# Side-chain substitutions in a minibinder against the Bartonella killer protein

The target was the killer protein from Bartonella: MAIVSFKHKGLKLFFETGSHKGIQSAHAKKLANILVILDTISSPEQVTIKSYRLHALTGDLKGYWSMRVSANWRVTFRFIGTDIELVDYQDYH

The starting design was a 65-residue minibinder: DAARRARALRLLRFFKRLGYDEDGEDDTGLSPEERRARNRHTFDLLAAKFPGMSEEEFRRLLDSL

Computed backbone of the complex, before any changes:
Amino acid sequence: MAIVSFKHKGLKLFFETGSHKGIQSAHAKKLANILVILDTISSPEQVTIKSYRLHALTGDLKGYWSMRVSANWRVTFRFIGTDIELVDYQDYH
Amino acid sequence: DAARRARALRLLRFFKRLGYDEDGEDDTGLSPEERRARNRHTFDLLAAKFPGMSEEEFRRLLDSL
Repeated sequence: MAIVSFKHKGLKLFFETGSHKGIQSAHAKKLANILVILDTISSPEQVTIKSYRLHALTGDLKGYWSMRVSANWRVTFRFIGTDIELVDYQDYH
Repeated sequence: DAARRARALRLLRFFKRLGYDEDGEDDTGLSPEERRARNRHTFDLLAAKFPGMSEEEFRRLLDSL
């Protein structure tokens, strides 16, 4: 039950150091809470807070999950066993 | 075991410094009750990284960091 890799370098830096350099500062507390969740869970059923809008993705992103940061911003990731890989932070304009 | 606990402590410090907040930052707005539920959910997931620790002990640990 841990994050083992990131796709987003700024989000990785934020998780490792607390630096806002590669993220929007307005998202920092939401991202920190999401990252704690991702580093602690082993399955999607453990996320019970509806405002995160956790859901599985389809098409080219089949196998990925999405959590809501804001109206236009998402964190996406995959499970690898009980761990989480390829954590990304994306603008969905 | 020791490495696992050290990782859990780093995560707890990360949460205290950067994630803990009584005010919501959700752009849709959350009621105070919804924010407390979100905070409780995050606390419960974190507490599971410290097996055998009571909620009171966990809060004292969080306060000490």

The site centred on a target helix bearing A32, L35, V36 and I37, with the target's F14 and F15 alongside. Polar target residues, including K29, N33, D39 and R68, bordered this hydrophobic surface. The binder met it with two helices and their connecting loop. All structures and changes in binding described here were computed, and none was measured experimentally.

## Step 1. D21W

D21, in the binder's loop, formed a salt bridge with target K29. Replacing it with tryptophan left predicted binding about the same, and the substitution was not kept. W21 made no lasting target contact, suggesting that the salt bridge contributed little.

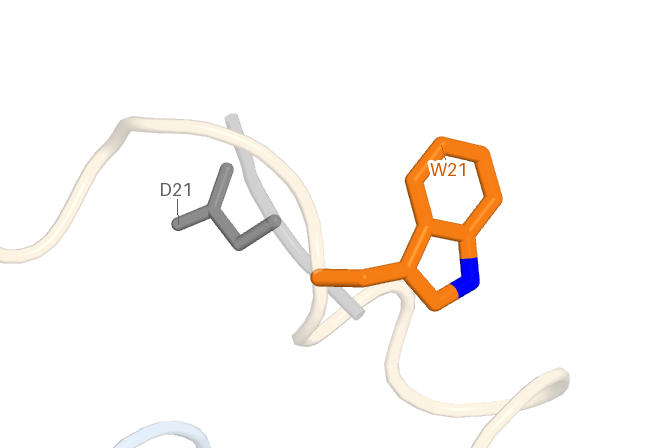
D21W, with the old binder overlaid on the new pose and no target residue near enough to draw; close-ups show old side chains in gray, new ones in orange and target residues in blue. Dashes in these pictures mark polar contacts in a single prediction; the description keeps to bonds found in a majority of the models.

## Step 2. Y20E

The neighbouring loop residue Y20, which only grazed target K29, became glutamate. The result was a poorer predicted binder and was discarded. E20 found no stable partner. The backbone of binder D21 gained a hydrogen bond to target K29, while that of binder G19 lost its bond to target N33. Tyrosine may have helped shape the loop.

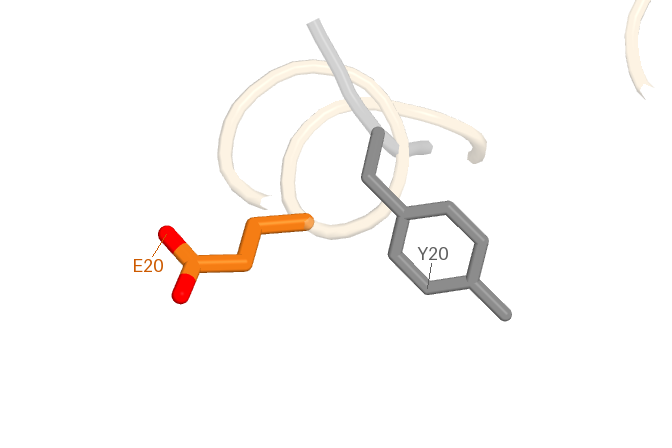
Y20E, with the old binder overlaid on the new pose and no target residue near enough to draw.

## Step 3. L11H

Histidine replaced L11, which lay in the binder's first helix against target F15, V36 and D39. This made a far poorer predicted binder, so leucine stayed. H11 hydrogen-bonded to D39 but lost V36. Binder F14 also lost target L35 and V36, and binder R7 its bond to the target I3 backbone. A polar ring probably disrupted the hydrophobic packing.

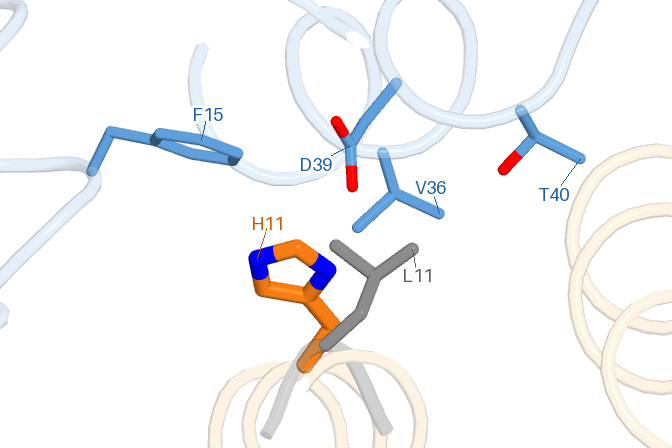
L11H beside target F15, V36, D39 and T40.

## Step 4. A37W

In the binder's second helix, A37 lightly touched target I49. With tryptophan there, the design was a poorer predicted binder and was set aside. W37 rested on target T48, but binder L18 shifted from target F14 to K29 and N33. Binder G19 and R38 lost their contacts with target N33 and Y52, respectively. The bulky ring may have altered how the binder sat.

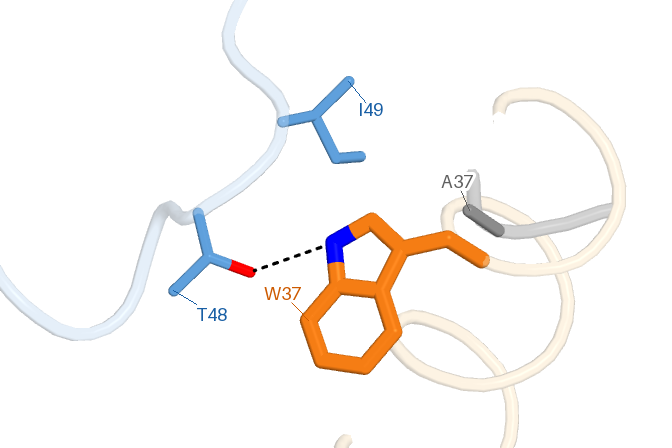
A37W with target T48 and I49.

## Step 5. R17Y

R17, in the binder's first helix, hydrogen-bonded to the backbone of target T17. Tyrosine in its place gave a much poorer predicted binder and was rejected. Y17 held no steady contact, and binder G19 lost its bond to target N33. Either the lost positive charge or the rigid ring could have been responsible.

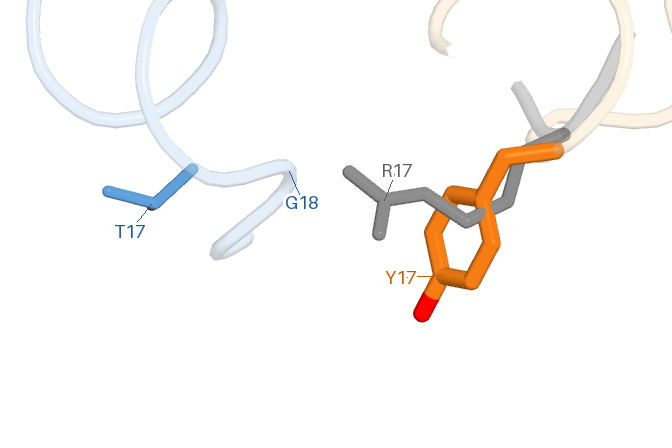
R17Y near target T17 and G18.

## Step 6. A37Q

Binder A37, at the fringe of target I49, next became glutamine. The variant was neither a better nor a poorer predicted binder, and alanine remained. Q37 likewise only brushed I49. A flexible side chain apparently fitted where tryptophan had been disruptive.

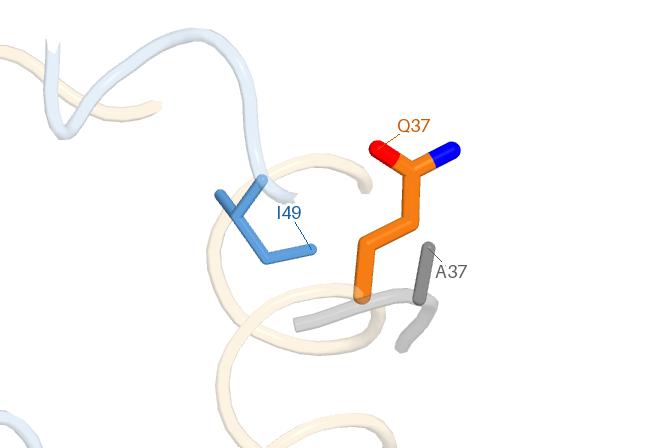
A37Q beside target I49.

## Step 7. R17K

Lysine replaced binder R17, the partner of the target T17 backbone. Predicted binding was essentially unchanged, and arginine was retained. K17 made no persistent contact either, so losing that hydrogen bond could hardly explain the tyrosine result. A flexible, positively charged side chain seemed to matter more.

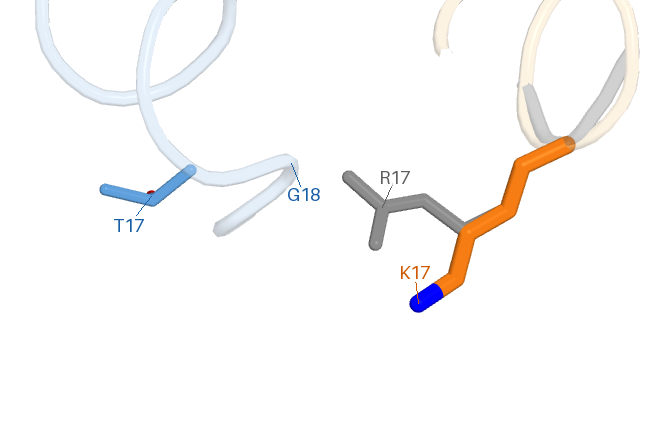
R17K near target T17 and G18.

## Step 8. L18H

L18, near the end of the binder's first helix, rested against target F14. Histidine there produced a better predicted binder, which became the best design so far. H18 kept F14 and also reached target G18, while binder T42 gained packing against target N33. A flat ring may have suited the surface left open by glycine's lack of a side chain.

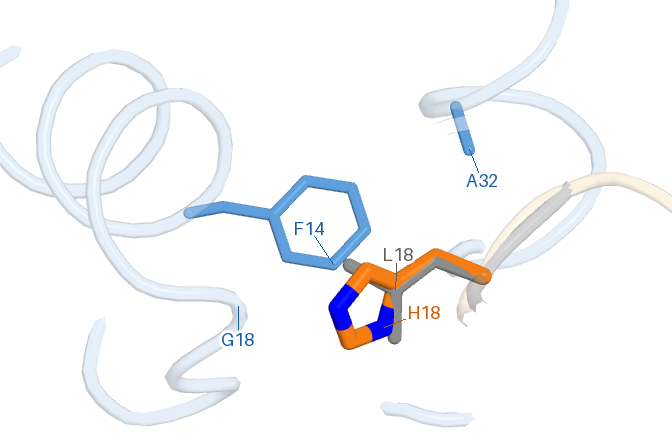
L18H with target F14, G18 and A32.

## Step 9. G19A

In the design carrying H18, alanine replaced G19, whose backbone bonded to target N33 from the end of the first helix. The variant was a comparable predicted binder and was not adopted. A19 nestled against target A32 and N33, but binder T42 lost its hydrogen bond and packing with N33. Gain and loss plausibly cancelled.

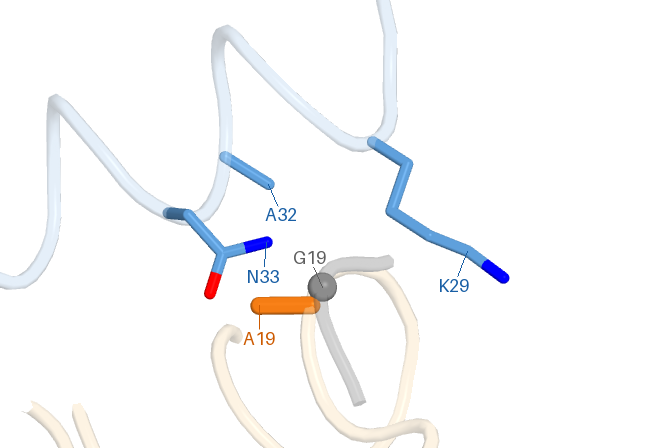
G19A with target K29, A32 and N33.

## Step 10. H18F

Binder H18, lying against target F14 and G18, was changed to phenylalanine. Predicted binding held level, and histidine stayed. F18 touched the same residues, suggesting that ring shape counted for more here than histidine's polarity.

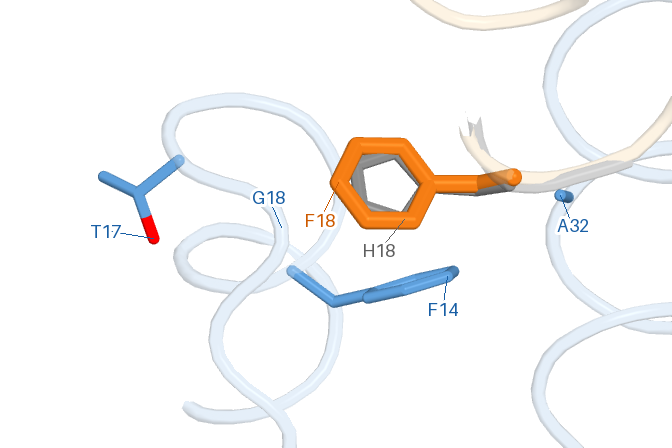
H18F with target F14, T17, G18 and A32.

## Step 11. L46I

L46, in the binder's second helix, contacted target V36. Its isomer isoleucine gave a similar predicted binder and was not carried forward. I46 preserved the contact, as might be expected from its matching size and hydrophobicity.

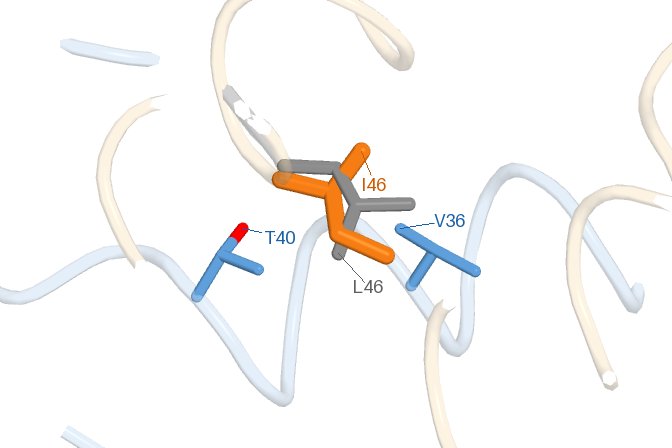
L46I beside target V36 and T40.

## Step 12. L46Y

The same leucine, still against target V36, was then exchanged for tyrosine. A far poorer predicted binder resulted, and it was dropped. Y46 left V36 and merely skimmed target T40. Binder K49 gained contact with target M1, but binder R7 lost its bond to target I3 and binder T42 its packing against target N33. The larger ring probably did not fit the space that leucine and isoleucine had filled.

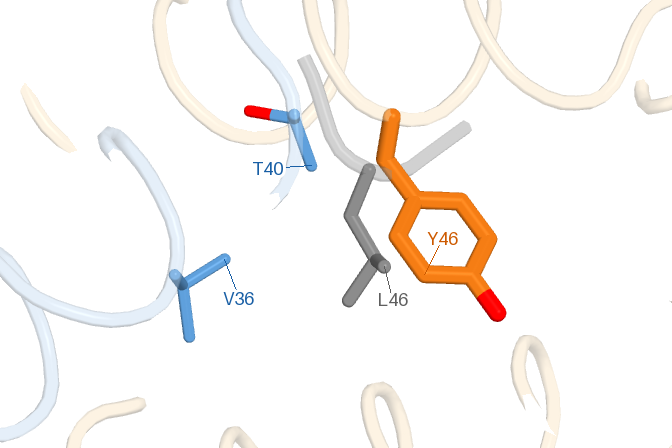
L46Y beside target V36 and T40.

## Step 13. F14S

The binder's F14, in its first helix, sat among target F14, F15, A32, L35 and V36. Serine made the design a poorer predicted binder, so phenylalanine was kept. S14 scarcely reached A32 and V36. Binder F15 lost target V36, and binder H18 moved from target F14 and G18 to K29 and A32. The small polar residue presumably left the hydrophobic patch underfilled.

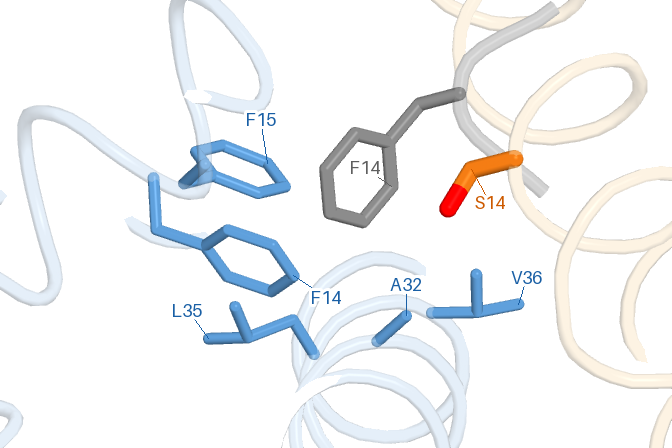
F14S facing target F14, F15, A32, L35 and V36.

## Step 14. L30D

Aspartate replaced L30, a binder loop residue in marginal contact with target K30 and S51. This was a better predicted binder and took over as the best design so far. D30 lay against K30 and formed salt bridges with it and target R68. Binder T28 and E34 gained contacts with target H27 and S51, respectively, although binder R7 lost its bond to target I3. Charge complementarity was the likely benefit.

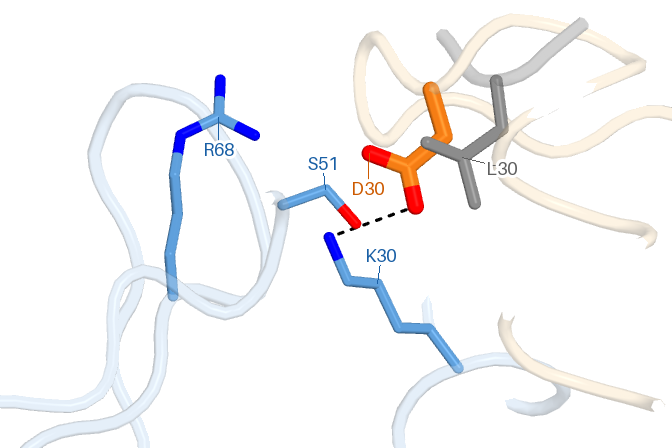
L30D with target K30, S51 and R68.

## Step 15. K49L

With H18 and D30 in place, leucine replaced K49, which leaned on target T40 from the second helix. Predicted binding hardly moved, and lysine remained. L49 only grazed T40, and binder H41 lost packing against target T48. New hydrogen bonds from binder R7 to the target M1 and D39 backbones, and contact between binder R38 and target N33, may have compensated.

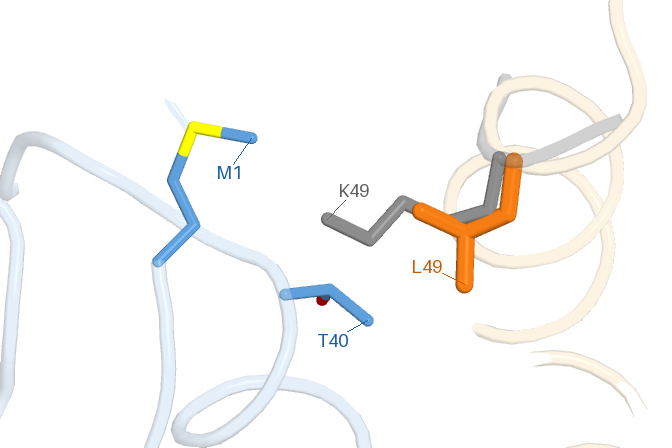
K49L near target M1 and T40.

## Step 16. D21H

Binder loop residue D21, packed against and salt-bridged to target K29, became histidine. The variant was about as good a predicted binder and was not retained. The backbones of binder H21 and D23 bonded to K29, while binder D30 lost its packing against target K30. As with tryptophan, the salt bridge at position 21 appeared dispensable.

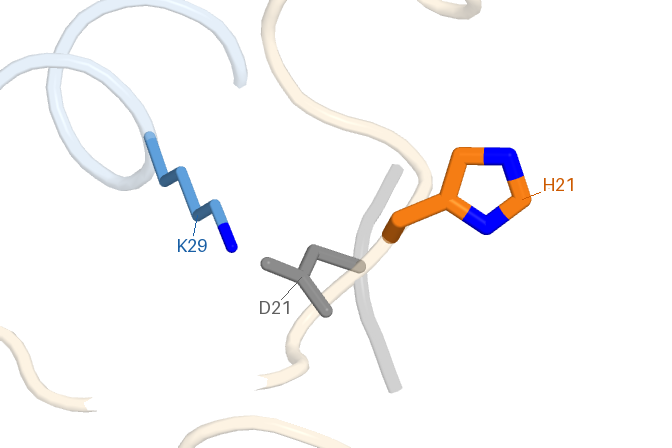
D21H beside target K29.

## The resulting design

The best design overall carried L18H and L30D: DAARRARALRLLRFFKRHGYDEDGEDDTGDSPEERRARNRHTFDLLAAKFPGMSEEEFRRLLDSL

It was a far better predicted binder than the starting design, and its interface was modelled with confidence.

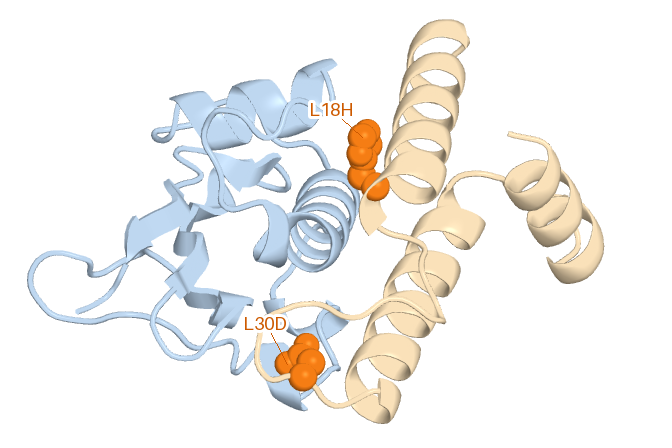
The whole final complex, with the target in pale blue, the binder in pale orange and the substituted side chains H18 and D30 as orange spheres.

## What the target wanted from a binder

The predictions favored hydrophobic coverage around target V36, supplied by binder L11, F14, F15 and L46. Leucine suited position 11, a large aromatic residue position 14, and leucine or isoleucine position 46. Binder H41, T42 and L45 extended the interface along the second helix, although they were never varied.

At the margins, the predictions favored a flat ring at binder position 18, facing target F14 and G18, and aspartate at position 30, facing target K30 and R68. They also favored arginine or lysine at binder position 17, and tyrosine over glutamate at 20. Positions 19, 21 and 49 tolerated the substitutions tried.

The changes to avoid, on these predictions, were polar residues at binder positions 11 and 14 and bulky aromatic rings at 17, 37 and 46.